Designing a minibinder against a GNAT family acetyltransferase

The surface covered by the binder is a loop running between two helical stretches, together with a neighbouring pair of strands joined by a turn. It belongs to an acetyltransferase (GNAT) family protein from Geodermatophilaceae, and the sequence used here may be only one domain of that protein.

Target sequence: MEPADRRLFCRLWGRLSRETVYRRFHAPVHALPEESVRRLVTVDHDLREAVVAVVGGEVVGVARYDRPVEDPSTAEIAVLVEDAWQGVGVGRQLLAEVTGLAARRGVRTLTATVQPDNGPVLGLLRRVLPGATLTPEADVYAVTSPLAAPEPLPTAPPRVPVLASATH

Starting binder, 67 residues: SLEGAEKLRSERAVFRGREIELSVFRKEGNILIVLQPVDSDDEDEIQIKKFPNERKADEFIKYIKNQ

Predicted structure:
Amino acid sequence: MEPADRRLFCRLWGRLSRETVYRRFHAPVHALPEESVRRLVTVDHDLREAVVAVVGGEVVGVARYDRPVEDPSTAEIAVLVEDAWQGVGVGRQLLAEVTGLAARRGVRTLTATVQPDNGPVLGLLRRVLPGATLTPEADVYAVTSPLAAPEPLPTAPPRVPVLASATH
Amino acid sequence: SLEGAEKLRSERAVFRGREIELSVFRKEGNILIVLQPVDSDDEDEIQIKKFPNERKADEFIKYIKNQ
Repeated sequence: MEPADRRLFCRLWGRLSRETVYRRFHAPVHALPEESVRRLVTVDHDLREAVVAVVGGEVVGVARYDRPVEDPSTAEIAVLVEDAWQGVGVGRQLLAEVTGLAARRGVRTLTATVQPDNGPVLGLLRRVLPGATLTPEADVYAVTSPLAAPEPLPTAPPRVPVLASATH
Repeated sequence: SLEGAEKLRSERAVFRGREIELSVFRKEGNILIVLQPVDSDDEDEIQIKKFPNERKADEFIKYIKNQ
């Protein structure tokens, strides 16, 4: 991964409110976690993937999936959108892209962890994953959803959207 | 809050089939954009977004207009 990718993530981090950080990481985080940056920029396009939204050369949102080695039909997803870009469809586009990649790669079950007061993400997950179930676990909801297989007929992937994959 | 903000301009756009008014302000070195549906007086439907400068605010407006 290039140093510019890490710089873009550091600049994104500086624009996040404490609430947005708390909702993504489920804990107060005062400094950019080095491991989180490494995971965002180090993907294999199979078990780990990240998709970014880029506007004006800046990353404004990220969605990712992670498939456990022992159960690659399952993937945990997470989405983060900077405060100024929330509520205007960026998160939905990111989730649609990352879940589409997961489905094409053989994922059939998605999981997520969501703060109970994160109504926007809960509403988004209901729209994108209507079969999802929520299980309370301590201070979060554990979300589990089936993921439908992709269309039976191959389609050409969309070219160069406003969103860009973190995959290169 | 818009208290102390200087209005710079406003314009109308269609966002996902609904006409909205975009009002742009400067406050304390930042740019605020107020998005309000033209057909509603409901304050719960008003969104306020904050940007560090006009260039980033203009990119947001461009995104809204393309939706």

The target's loop runs from Gln86 to Gly89, with Ala84 and Trp85 just before it and Val90 and Gln93 just after. Val55 and Glu58 lie on the adjacent strands. In the starting design, the binder's helix lays Phe60, Tyr63 and Ile64 against target Val88, which binder Phe15 also touches. Binder Arg16 hydrogen-bonds to the backbone of that valine, while Lys49 and Phe51, on the binder's fourth strand, rest on target Ala84.

Every structure and every effect on binding described here comes from computation, not experiment. Each variant is compared with the parent sequence, meaning the best design up to that point.

In the glutamate 59 to arginine variant, predicted recognition of the target is far poorer than in the parent sequence. Glu59, on the binder's helix, only grazes target Val55, Gly56 and Trp85, and with arginine the complex cannot be modelled with confidence. A long, positively charged side chain may be hard to accommodate beside these largely nonpolar groups.

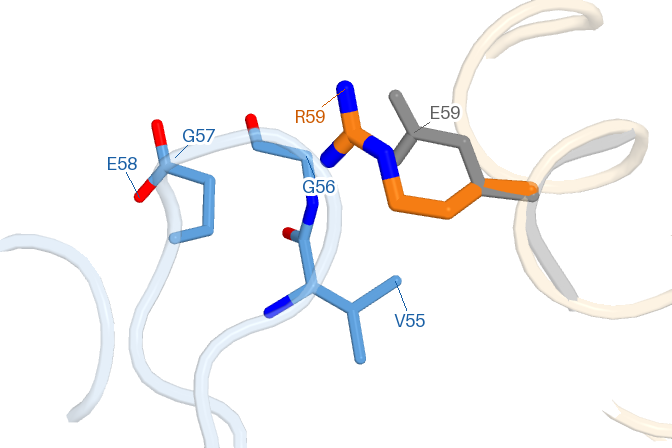
Binder glutamate 59 (gray) to arginine (orange), overlaid on the parent's pose, with target Val55, Gly56, Gly57 and Glu58 in blue. Dashes in these pictures mark polar contacts in a single prediction; the text goes by what most predictions agree on, which may be fewer bonds.

The tyrosine 63 to methionine change is predicted to hurt binding severely. From the binder's helix, Tyr63 packs against target Trp85, Val88 and Val90 and hydrogen-bonds to the Val88 backbone. The variant has no reliable docked position. Methionine is hydrophobic but has neither a flat ring nor a hydroxyl, so it probably cannot do both jobs.

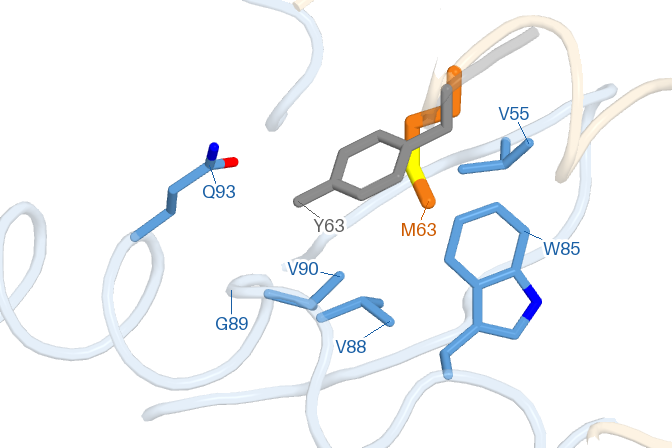
Binder tyrosine 63 to methionine, overlaid on the parent's pose, near target Trp85, Val88, Val90 and Gln93.

With lysine 50 mutated to leucine, the computed affinity for the target falls sharply. Lys50 sits on the binder's fourth strand and only brushes target Ala84, yet the variant's placement becomes uncertain. So slight a contact does not explain the loss.

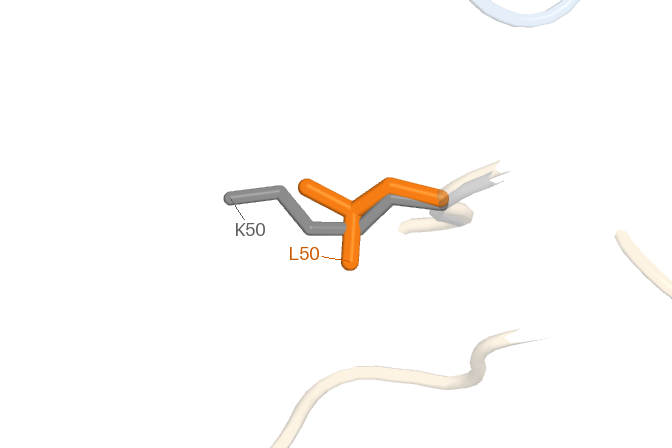
Binder lysine 50 to leucine, overlaid on the parent's pose, with no target residue near enough to draw.

Lysine 49 to valine, when placed in the parent sequence, shifts predicted binding very unfavorably. Binder Lys49 lies against target Ala84 and hydrogen-bonds to the backbone of Gln86, whereas the variant yields no trustworthy complex. Lysine offers a long hydrocarbon stem for packing and an amine at its tip. Valine lacks both the reach and the donor, which likely accounts for the result.

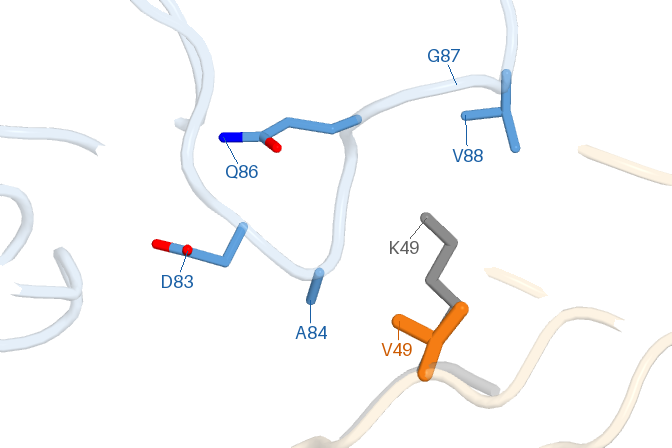
Binder lysine 49 to valine, overlaid on the parent's pose, near target Asp83, Ala84, Gln86, Gly87 and Val88.

Mutate glutamine 67 to leucine and the design is expected to be a weaker binder. Gln67, the binder's last residue, makes only glancing contact with target Gln93, and the leucine variant is not confidently placed. A polar amide may suit this neighbour better than a hydrocarbon, though the original contact is thin evidence.

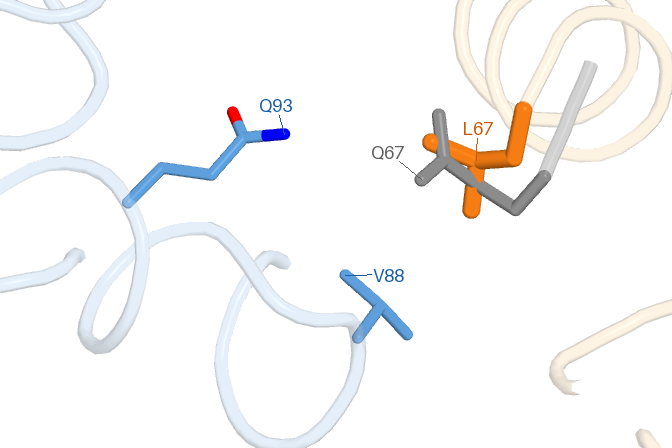
Binder glutamine 67 to leucine, with target Val88 and Gln93.

In the lysine 56 to glutamate variant, modelled recognition is about equal to that of the parent sequence. Lys56, on the binder's helix, skims target Glu58, and glutamate keeps no consistent contact. Elsewhere, hydrogen bonds appear from binder Gln47 to the target's Gly87 backbone and from binder Tyr63 to target Gln93. They bring no net gain, and the mutation is not kept.

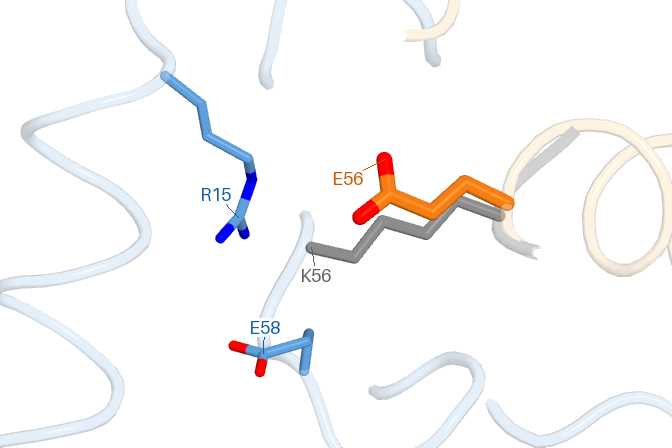
Binder lysine 56 to glutamate, with target Arg15 and Glu58.

The glutamate 59 to isoleucine change is predicted to help binding. Where binder Glu59 only grazes the target, isoleucine packs against target Val55. A compact, branched hydrocarbon is a natural partner for valine, and it avoids the charge that both glutamate and arginine bring to this spot. The new hydrogen bonds from binder Gln47 and Tyr63 appear here too, but since they came without benefit in the previous variant, the packing is the likelier cause. Ile59 is carried forward into the parent sequence.

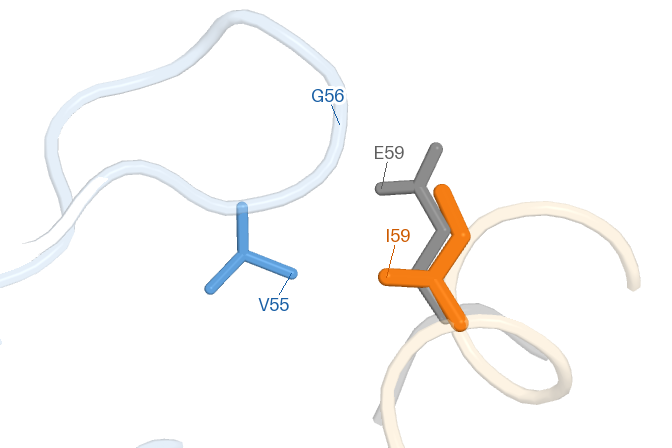
Binder glutamate 59 to isoleucine, with target Val55 and Gly56.

With phenylalanine 60 mutated to tyrosine, predicted affinity drops steeply. Phe60 extends from the binder's helix onto target Trp85 and Val88, and adding a single hydroxyl leaves the docking uncertain. That oxygen may crowd the site or be buried without a hydrogen-bond partner.

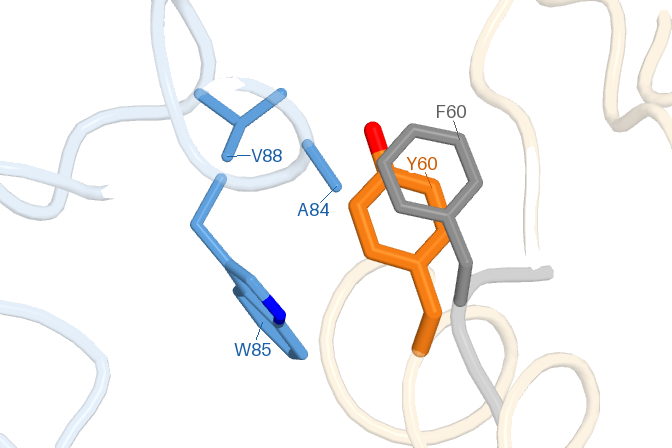
Binder phenylalanine 60 to tyrosine, with target Ala84, Trp85 and Val88.

Phenylalanine 60 to tryptophan, placed in the same parent sequence, moves computed binding far in the unfavorable direction. No dependable arrangement replaces the packing on target Trp85 and Val88. Both substitutes are larger than phenylalanine and add a polar group, which suggests a snug, nonpolar space where being aromatic is not enough.

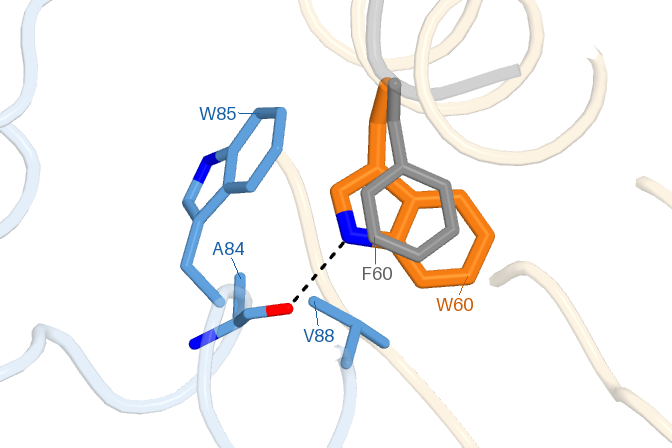
Binder phenylalanine 60 to tryptophan, with target Ala84, Trp85 and Val88.

Swap tyrosine 63 for asparagine and the predicted result is a much weaker binder. In the current parent sequence, Tyr63 hydrogen-bonds to target Gln93 as well as the Val88 backbone, while packing on Trp85, Val88 and Val90. The variant finds no convincing fit. Asparagine can form hydrogen bonds, but it is probably too short and too polar to stand in for the ring.

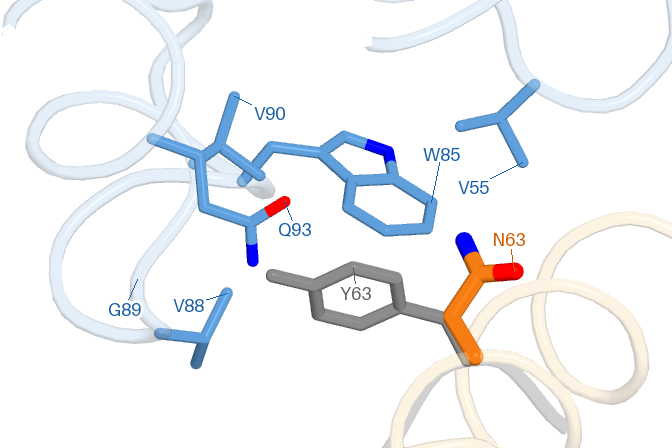
Binder tyrosine 63 to asparagine, overlaid on the parent's pose, near target Trp85, Val88, Val90 and Gln93.

In the tyrosine 63 to isoleucine variant, predicted recognition is far poorer than in the parent sequence. Isoleucine offers nonpolar bulk but no side-chain hydrogen bonds, and again the binder's position is unresolved. Taken with methionine and asparagine, this suggests that the site needs tyrosine's combination of a broad packing face and a distant polar tip.

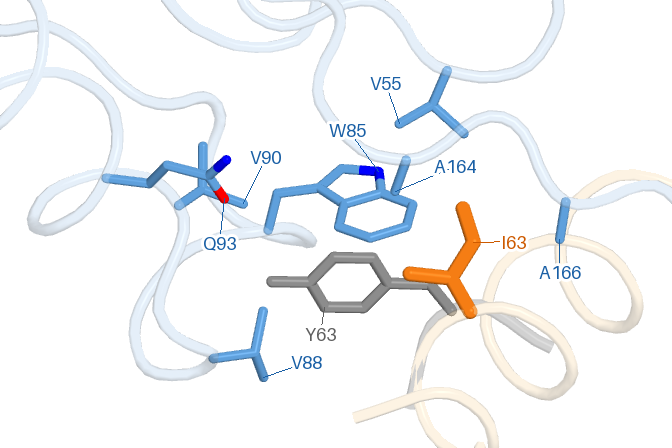
Binder tyrosine 63 to isoleucine, with target residues including Trp85, Val88, Val90 and Gln93.

The glutamine 47 to arginine change hurts modelled binding. Gln47, on the binder's fourth strand, hydrogen-bonds to the backbone of target Gly87, while arginine makes only marginal contact with that glycine. Backbone groups have little freedom to move, so the longer side chain may be unable to present a donor at the required distance and angle.

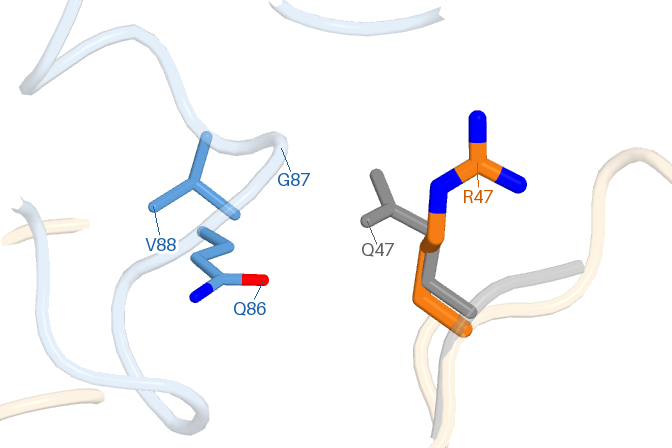
Binder glutamine 47 to arginine, with target Gln86, Gly87 and Val88.

With glutamine 47 mutated to histidine, the expected affinity falls a long way. Instead of the hydrogen bond to target Gly87, there is no well-defined complex at all. Histidine's stiff ring has less reach than glutamine. Since both substitutes can donate hydrogen bonds, geometry seems to matter more here than polarity alone.

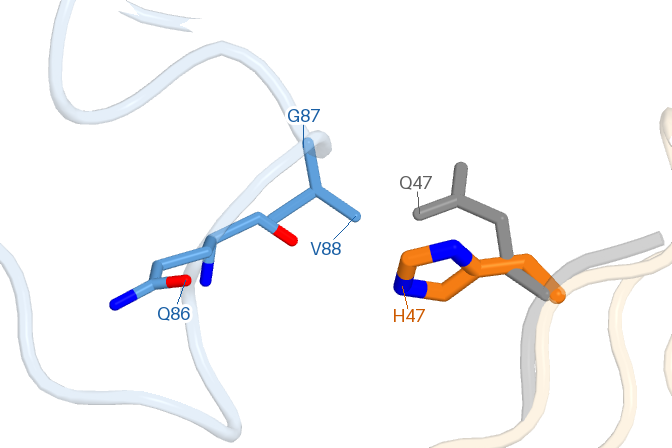
Binder glutamine 47 to histidine, overlaid on the parent's pose, near target Gln86, Gly87 and Val88.

Phenylalanine 51 to isoleucine, set into the parent sequence, gives a large unfavorable shift in predicted binding. Phe51, also on the binder's fourth strand, covers target Ala84, and the variant cannot be docked with any certainty. Alanine projects very little, so the binder may need a large side chain to close the gap.

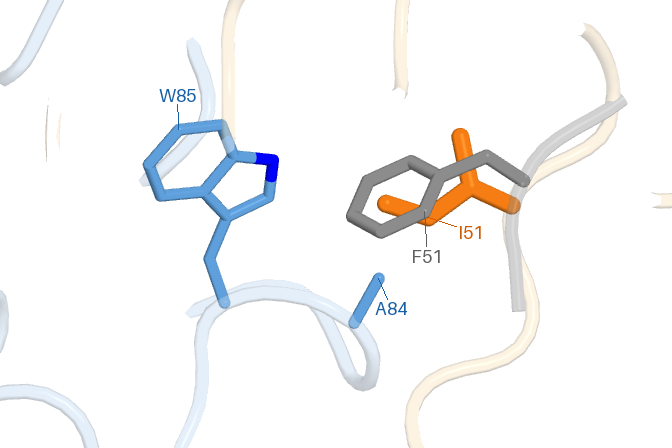
Binder phenylalanine 51 to isoleucine, overlaid on the parent's pose, near target Ala84 and Trp85.

Replace phenylalanine 51 with leucine and the design is computed to be a far weaker binder. Leucine branches at the same carbon as phenylalanine, yet it too gives no credible model of the contact with target Ala84. The ring's size or flatness appears to be what counts, whether for meeting the target or for supporting the binder's own fold.

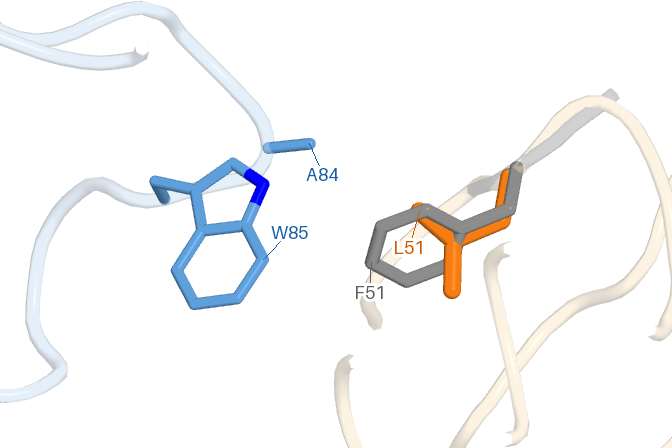
Binder phenylalanine 51 to leucine, overlaid on the parent's pose, near target Ala84 and Trp85.

In the lysine 62 to glutamate variant, predicted recognition improves over the parent sequence. Neither side chain makes lasting contact with the target from this position on the binder's helix, and binder Tyr63 even loses its packing on target Val90. The contacts do not explain the gain, although an effect on the helix or on overall charge is possible. Glu62 joins Ile59 in the parent sequence.

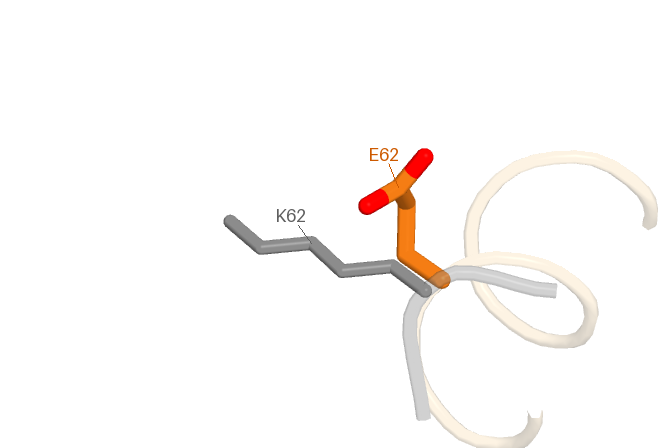
Binder lysine 62 to glutamate, with no target residue near enough to draw.

The lysine 56 to arginine change helps predicted binding. In this parent sequence, binder Lys56 lies near the like-charged target Arg15. Arginine remains near that charge but also packs against target Glu58. Its broad, flat guanidinium group plausibly supplies a contact that neither lysine nor glutamate makes well. Charge alone is a poor explanation, since reversing it in an earlier parent made little difference. Arg56 is carried forward.

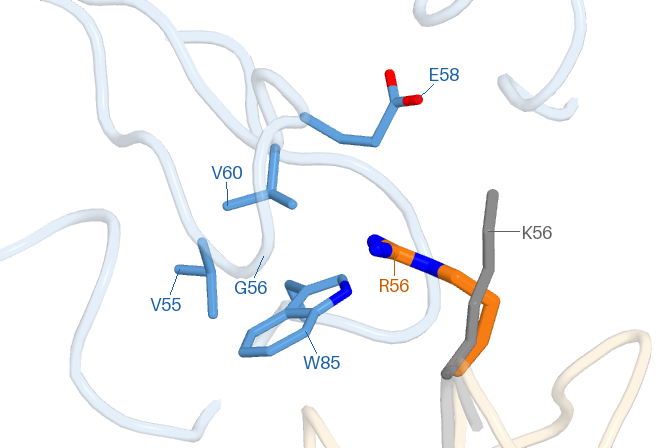
Binder lysine 56 to arginine, with target Val55, Gly56, Glu58, Val60 and Trp85.

With phenylalanine 25 mutated to tyrosine, computed affinity holds about steady. This position is on the binder's second strand, and neither residue has a persistent contact with the target. The hydroxyl that is so costly at binder position 60 seems to be tolerated away from the interface. The parent sequence keeps Phe25.

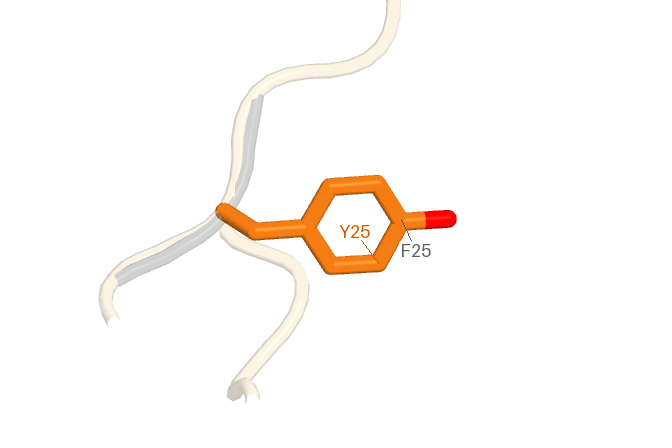
Binder phenylalanine 25 to tyrosine, with no target residue near enough to draw.

The best design overall carries three mutations: glutamate 59 to isoleucine, lysine 62 to glutamate and lysine 56 to arginine.

Final binder: SLEGAEKLRSERAVFRGREIELSVFRKEGNILIVLQPVDSDDEDEIQIKKFPNERRADIFIEYIKNQ

It is predicted to bind far better than the starting design, and its interface is modelled with confidence. Binder Ile59 now packs on target Gly56 and Trp85 as well as Val55, Tyr63 again contacts target Val90, and Gln67 hydrogen-bonds to target Gln93.

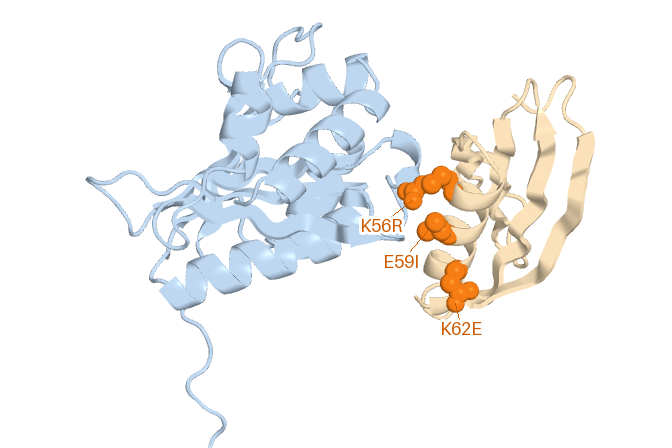
The whole final complex, with the target in pale blue, the binder in pale orange and the side chains that differ from the start as orange spheres.

Against this target, the predictions favor a closely fitted nonpolar cover over Ala84, Trp85 and Val88, edged with hydrogen bonds to the loop backbone. On the binder, that means phenylalanine at 51 and 60 and tyrosine at 63, with Phe15 and Ile64, which are not varied here, completing the packing around target Val88. Binder Gln47 and Lys49 supply polar tips that reach the backbone of target Gly87 and Gln86, and Gln67 partners target Gln93. Toward the target's strands, the models prefer a branched hydrophobic residue at binder position 59 against Val55 and arginine at 56 against Glu58. They also favor Glu62 and Lys50, for reasons the contacts leave open. They argue against charge at binder position 59, a larger or more polar ring at 60, loss of the ring at 51 or 63, changes of reach at 47 or 49, and leucine in place of the polar residues at 50 and 67.